Client: I have two sequences and a series of edits to ask about. The target is a type II toxin-antitoxin system toxin of the RelE/ParE family, from bacteria.
Target: MMFSLRLTEAAQSDIIEILVWSEAEFGERVRGLYEHLIATALRDIAAAPERPGSKSRPELGSDARSWHLRGSRDRARRSDGVVNRPRHFLIYKVADNRTIVITRILHDAMELRRHLPSSADHPFRDADH
The binder is a minibinder of 63 residues.
Starting design: MSEEKEKVKSIQTLSREGDKFYLTIEATRTKGKNKKIQKVTLRIEFDEKEFFELLEKIFKSQR

The predicted pose of the binder on its target:
Amino acid sequence: MMFSLRLTEAAQSDIIEILVWSEAEFGERVRGLYEHLIATALRDIAAAPERPGSKSRPELGSDARSWHLRGSRDRARRSDGVVNRPRHFLIYKVADNRTIVITRILHDAMELRRHLPSSADHPFRDADH
Amino acid sequence: MSEEKEKVKSIQTLSREGDKFYLTIEATRTKGKNKKIQKVTLRIEFDEKEFFELLEKIFKSQR
Repeated sequence: MMFSLRLTEAAQSDIIEILVWSEAEFGERVRGLYEHLIATALRDIAAAPERPGSKSRPELGSDARSWHLRGSRDRARRSDGVVNRPRHFLIYKVADNRTIVITRILHDAMELRRHLPSSADHPFRDADH
Repeated sequence: MSEEKEKVKSIQTLSREGDKFYLTIEATRTKGKNKKIQKVTLRIEFDEKEFFELLEKIFKSQR
């Protein structure tokens, strides 16, 4: 049972940023792999928004959920490759009338920073790197 | 300084090409002093059942 998708302006900008970054860093082939990975993840969530691996994220909003792109990696495999170690997740909510609102697409290091103690003077956790 | 340093829009299109069915998401961003346009396209392939479920949902939501 498919849900419709709506992307916020922030989510649209996140997608553009990821794809522009991937092309600049790795070239057009890898950008294509990222395009397919994101598209596959959107399809996966639209088909089953609470699928195994999806997590409730109340700290991001009472209705917020996250889906790490690694959960879509194998389905996104192409003959010319796959994004081997995806580092992003979708933030979304399930709105009424079977609509999924994609609010952000964040690097998983950003999620870690949201959970860090406020006393940290660093942009990241030292012990985890 | 302008608050319009970034403008983003997107278009979603449902389409059928023979026996294949697609949702295409095209997002466009205008950014920077030179008004650079960045455009990306995501294409999601569905089977026939999935596609018509999306259409039915859209049709019903207009009522």
Where does it sit?

Consultant: Mostly on the target's helices, from Glu9 to Arg43, with the target's Met1 to Leu7 and Asn97 to Thr99 alongside. The site mixes greasy residues such as Ile15, Ile16 and Leu19 with charged ones: Glu9, Glu17 and Glu35 are acidic, while Arg31, Arg43 and Arg98 are basic. The binder's three strands cover the helices, and its single helix lies near Met2 and Arg98.

Client: How firm is all this?

Consultant: Both the structures and the verdicts are computed; nothing here has been measured. The starting design is the first working design, and an edit is carried forward only if it is predicted to improve on the current one.

Client: Then the first round is T41N, in the binder's third strand.

Consultant: Thr41 only grazes the target's Glu35. The edit is disfavored by the calculation, so the working design stays as it is. Asn41 grazes Glu35 in the same way, so the contacts don't explain the result.

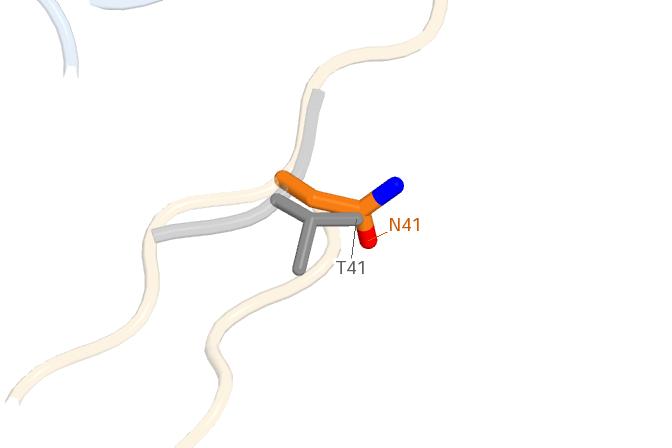
T41N in close-up, with the old side chain in gray and the new one in orange; no target residue is close enough to be drawn. These views use one predicted model apiece and draw its polar contacts as dashes; the text counts only contacts that most of the models share.

Client: Next is V8Q, in the first strand. What does the valine do?

Consultant: Val8 rests against the target's Gln12. Swapping it is predicted to be very harmful, and the edit is dropped. With Gln8 the model finds no dependable placement for the binder. Perhaps a polar side chain is a poor substitute for a greasy one here.

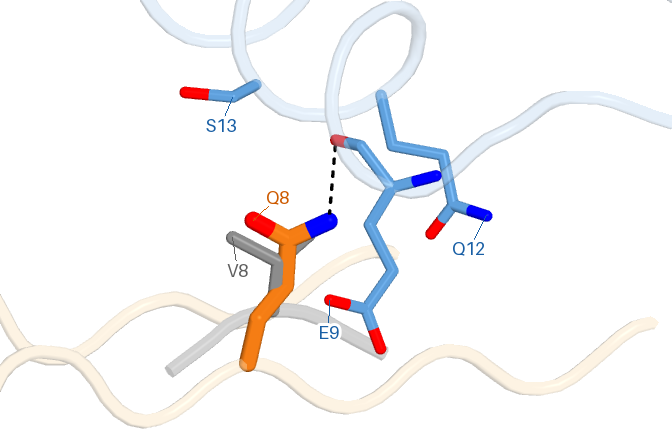
V8Q beside the target's Glu9, Gln12 and Ser13.

Client: One residue along, K9Y.

Consultant: Lys9 has only a slight contact with the target's Gln12. The edit is superior by the score, so Tyr9 joins the working design. The backbone at position 9 now hydrogen-bonds to Gln12. That bond doesn't come from the aromatic ring, so the ring's own part is unclear.

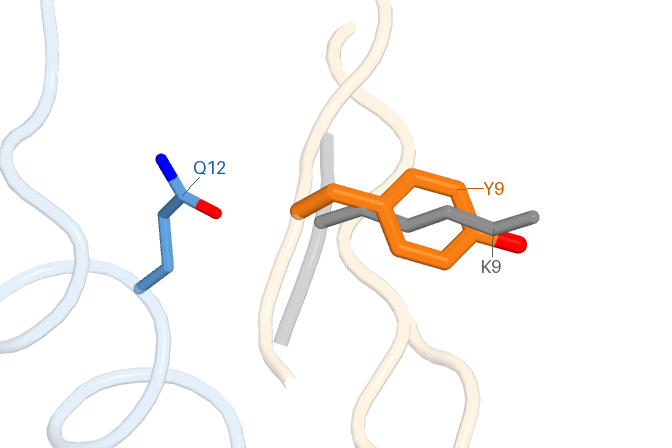
K9Y beside the target's Gln12.

Client: Now the binder's helix: K57A. Isn't that lysine busy?

Consultant: Very. Lys57 hydrogen-bonds to the target's Ser4 and Thr99, its side chain reaches the backbone of Asn97, and it lies against Ser4 and Arg98. Even so, the edit is strongly favored by the calculation and is carried forward. Ala57 nestles against Phe3, Ser4 and Arg98, and the binder's Glu56 gains a salt bridge, a pairing of opposite charges, with Arg98. A likely reason is that removing a positive charge beside Arg98 relieves repulsion.

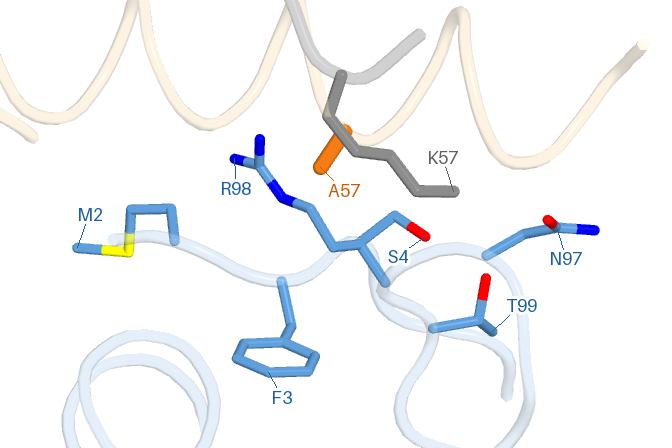
K57A beside the target's Met2, Phe3, Ser4, Asn97, Arg98 and Thr99.

Client: With Tyr9 and Ala57 in place, the next round is R29V, in the second strand.

Consultant: Arg29 hydrogen-bonds to the target's Ser13, lies along Ile16 and Glu17, and forms a salt bridge with Glu17. By the score the valine version is far inferior, and Arg29 stays. The model no longer places the binder with confidence. Valine has no charge to offer Glu17, which probably matters.

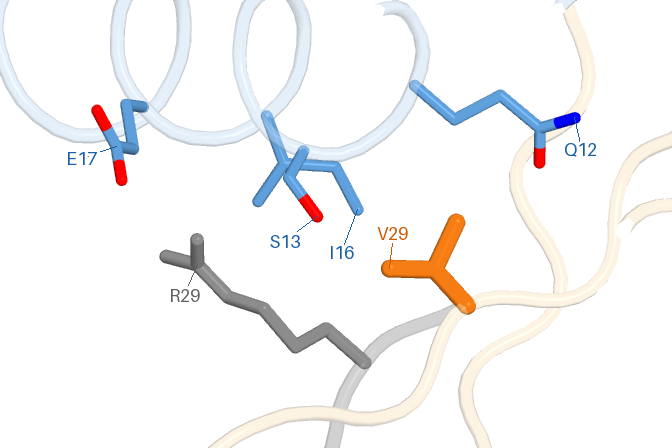
R29V beside the target's Gln12, Ser13, Ile16 and Glu17.

Client: Back to position 8, this time with V8F. It stays greasy but gets bigger.

Consultant: Val8 still leans on the target's Gln12 in the working design. The larger residue is predicted to be harmful, so valine remains. Phe8 does touch more of the target, namely Glu9, Gln12 and Ser13. But the binder's Ser10 loses its backbone hydrogen bond to Gln12, and Ala27 shifts from Ile16 to Gln12. The ring may simply be too big for its surroundings.

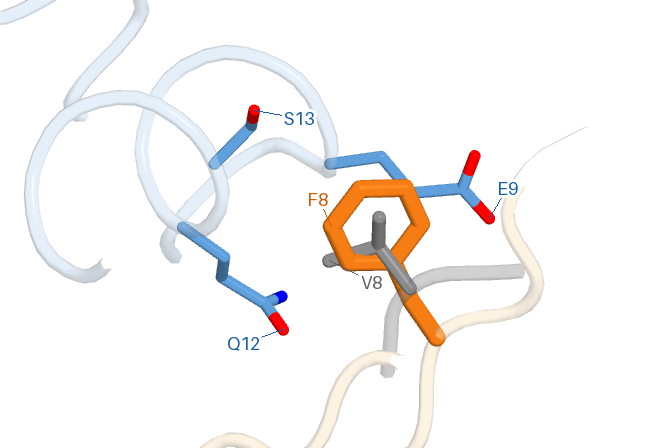
V8F beside the target's Glu9, Gln12 and Ser13.

Client: K39W, in the third strand?

Consultant: Lys39 holds the target's Arg31 through a backbone hydrogen bond, not through its side chain. The edit is heavily disfavored by the calculation and goes no further. The tryptophan version has no reliable predicted pose. Its bulk could be the trouble, though the contacts can't confirm that.

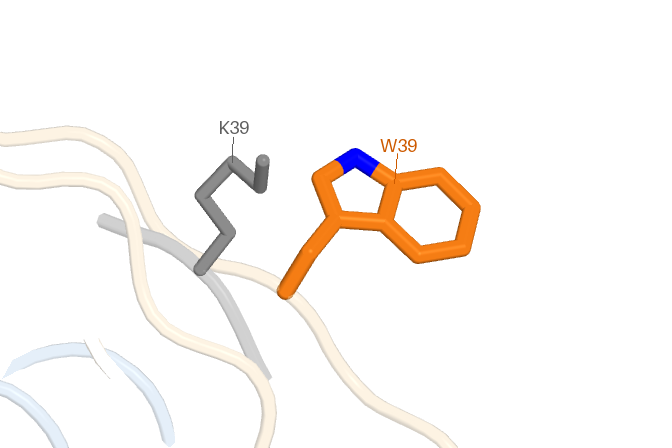
K39W in close-up; no target residue is close enough to be drawn.

Client: This round is Y9K, which puts the starting lysine back while keeping Ala57.

Consultant: Tyr9 offers that backbone hydrogen bond to the target's Gln12. Reversing it is predicted to be harmless, with no real change either way, so Tyr9 stays by default. Lys9 returns to a slight contact with Gln12. The earlier gain from tyrosine therefore seems to depend on the rest of the design, and the contacts don't show why.

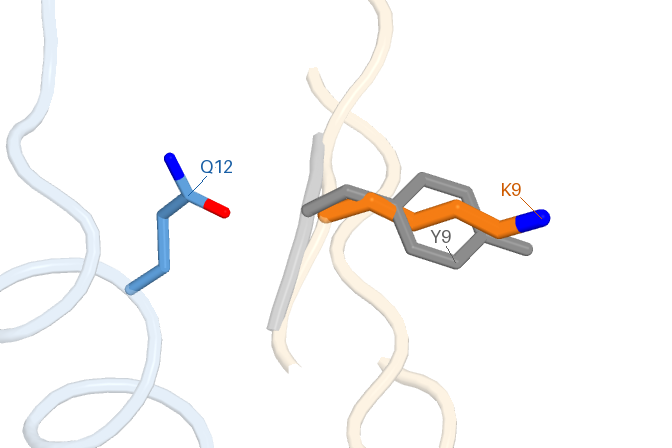
Y9K beside the target's Gln12.

Client: E50Y, on the helix.

Consultant: Glu50 sits against the target's Met2 and forms a salt bridge with Arg43. The change is predicted to be very harmful and is rejected. Tyr50 still covers Met2, but the salt bridge is gone. So are the contacts with Arg98 made by Glu53's backbone and by Glu56. Losing a negative charge opposite Arg43 is the likeliest cause.

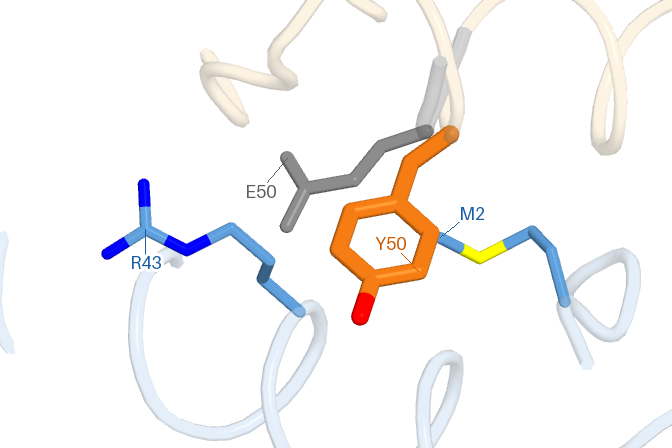
E50Y beside the target's Met2 and Arg43.

Client: Further along the same helix, E53W.

Consultant: Glu53's side chain hydrogen-bonds to the backbone of the target's Met2 and rests on that residue, while its own backbone bonds to Arg98. Tryptophan is inferior by the score, so Glu53 stays. Trp53 spreads over Met1 and Met2 and keeps the backbone bond to Arg98, but the side-chain bond to Met2 is lost. That loss may outweigh the extra surface.

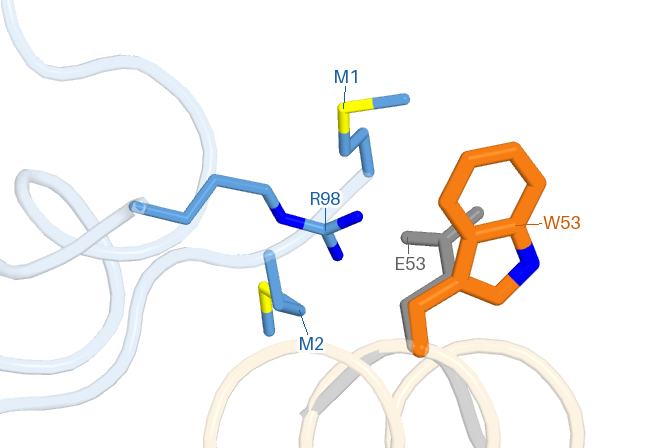
E53W beside the target's Met1, Met2 and Arg98.

Client: And E53S, at the same position?

Consultant: The glutamate being replaced has the contacts just described. This time the score barely moves: serine is predicted to be harmless, and the working design is unchanged. Ser53 keeps the side-chain bond to Met2's backbone and the backbone bond to Arg98, and adds a hydrogen bond to Arg98. A small polar residue apparently does the job as well as the charged one.

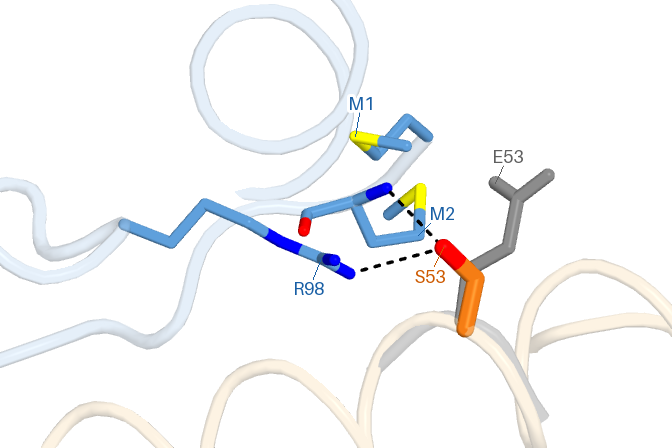
E53S beside the target's Met1, Met2 and Arg98.

Client: S10E, back in the first strand.

Consultant: Ser10 is closely engaged with the target's Gln12, through a backbone hydrogen bond, a further hydrogen bond and direct packing. Glutamate is strongly disfavored by the calculation, and serine is retained. No trustworthy pose emerges for Glu10. A longer, charged side chain probably doesn't suit so close a contact.

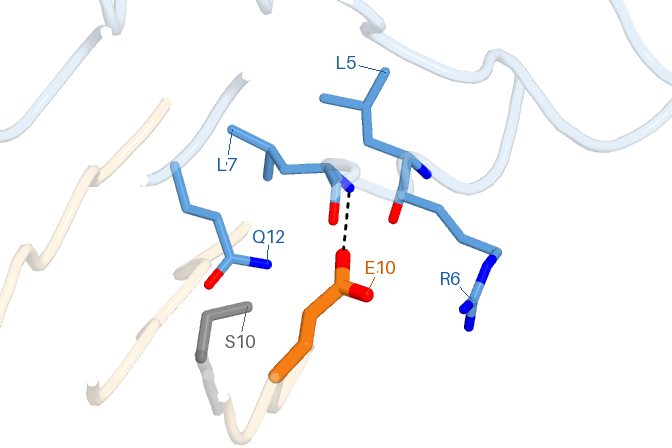
S10E beside the target's Leu5, Arg6, Leu7 and Gln12.

Client: L54N, on the helix.

Consultant: Leu54 lightly brushes the target's Met2, Phe3 and Ser4. Its replacement is far inferior by the score and is not adopted. The model can't settle where the Asn54 version would sit. Trading a greasy side chain for a polar one near Met2 and Phe3 is a plausible reason.

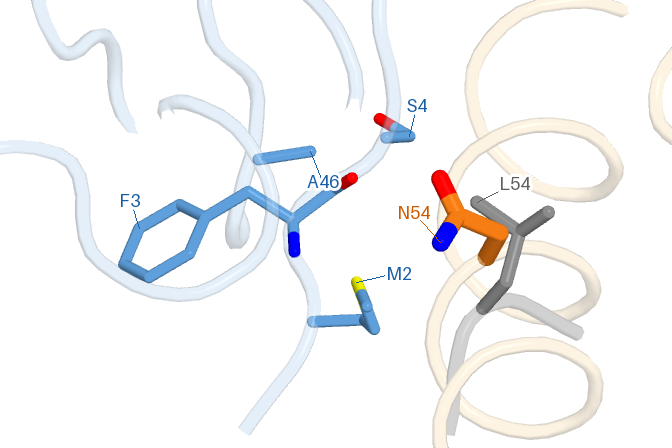
L54N laid onto the earlier design's pose, beside the target's Met2, Phe3, Ser4 and Ala46.

Client: E6D, in the loop before the first strand, keeps the charge and shortens the side chain.

Consultant: Glu6 has a faint contact with the target's Ser13. The edit is predicted to be harmless, making no real difference, and Glu6 is kept. Asp6 has no steady contact with the target, perhaps because it is shorter, so the touch on Ser13 seems dispensable.

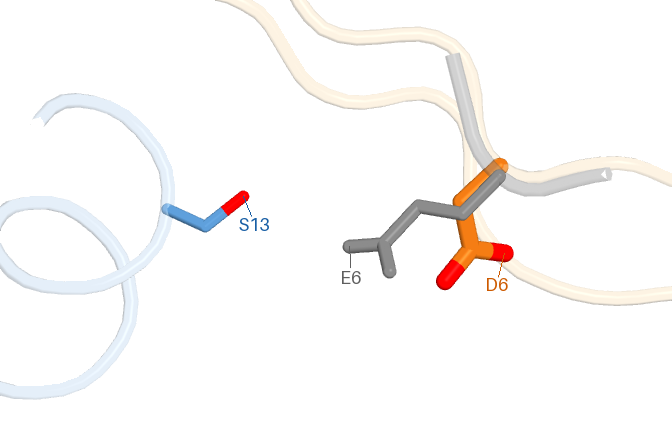
E6D beside the target's Ser13.

Client: R43H, in the third strand. I mean the binder's Arg43, not the target's.

Consultant: The binder's Arg43 just reaches the target's Ala39. Histidine there is predicted to be very harmful, and the arginine stays. The prediction gives no firm position for the His43 version. So slight a contact doesn't account for so large a drop.

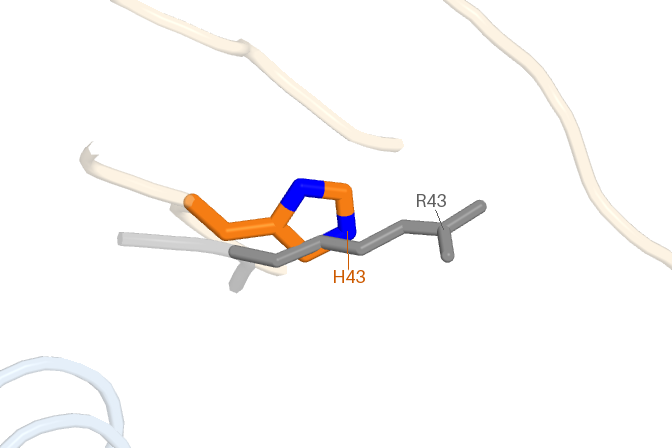
R43H laid onto the earlier design's pose; no target residue is close enough to be drawn.

Client: Q12L, again on the binder's side.

Consultant: The side chain of the binder's Gln12 hydrogen-bonds to the backbone of the target's Leu5. The calculation strongly disfavors leucine, so Gln12 remains. The predicted complex loses its definition. Leucine can't form that hydrogen bond, which is the simplest explanation.

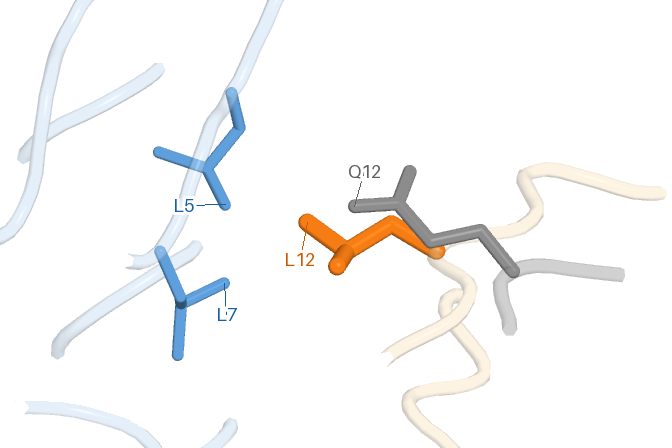
Q12L beside the target's Leu5 and Leu7.

Client: Where does that leave the working design?

Consultant: The overall best is the starting design with K9Y/K57A, predicted to be far better than the start.
Final design: MSEEKEKVYSIQTLSREGDKFYLTIEATRTKGKNKKIQKVTLRIEFDEKEFFELLEAIFKSQR

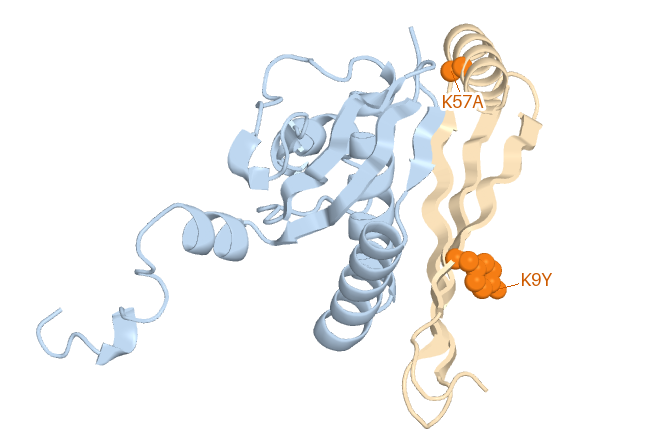
The whole final complex, with the target in pale blue, the binder in pale orange and the changed side chains as orange spheres.

Client: So what does this target want from a binder?

Consultant: The predictions favor matching its charges. Arg29 faces the target's Glu17, and Glu50 faces its Arg43; removing either charge is costly. Near Arg98, they favor a small, neutral Ala57 over lysine, with Glu56 close by, so adding positive charge there is best avoided.

In the first strand, position 8 suits a modest greasy residue: glutamine and phenylalanine both do worse. Position 10 wants a small serine, and position 12 a glutamine that can reach Leu5's backbone. Tyrosine at position 9 is a tentative choice, since lysine does equally well once Ala57 is present.

On the helix, position 54 favors greasy leucine over asparagine. Position 53 needs a side chain that can hydrogen-bond to Met2's backbone; glutamate and serine both serve, but tryptophan doesn't. Val40, Leu42 and Ile44 cover the greasy patch from Ile15 to Leu42, though no edit tests them.

Finally, be wary of changing Lys39, Thr41 or Arg43 in the third strand. The edits tried there are all disfavored, even though those side chains touch the target little or not at all. Position 6 looks more forgiving, at least toward aspartate.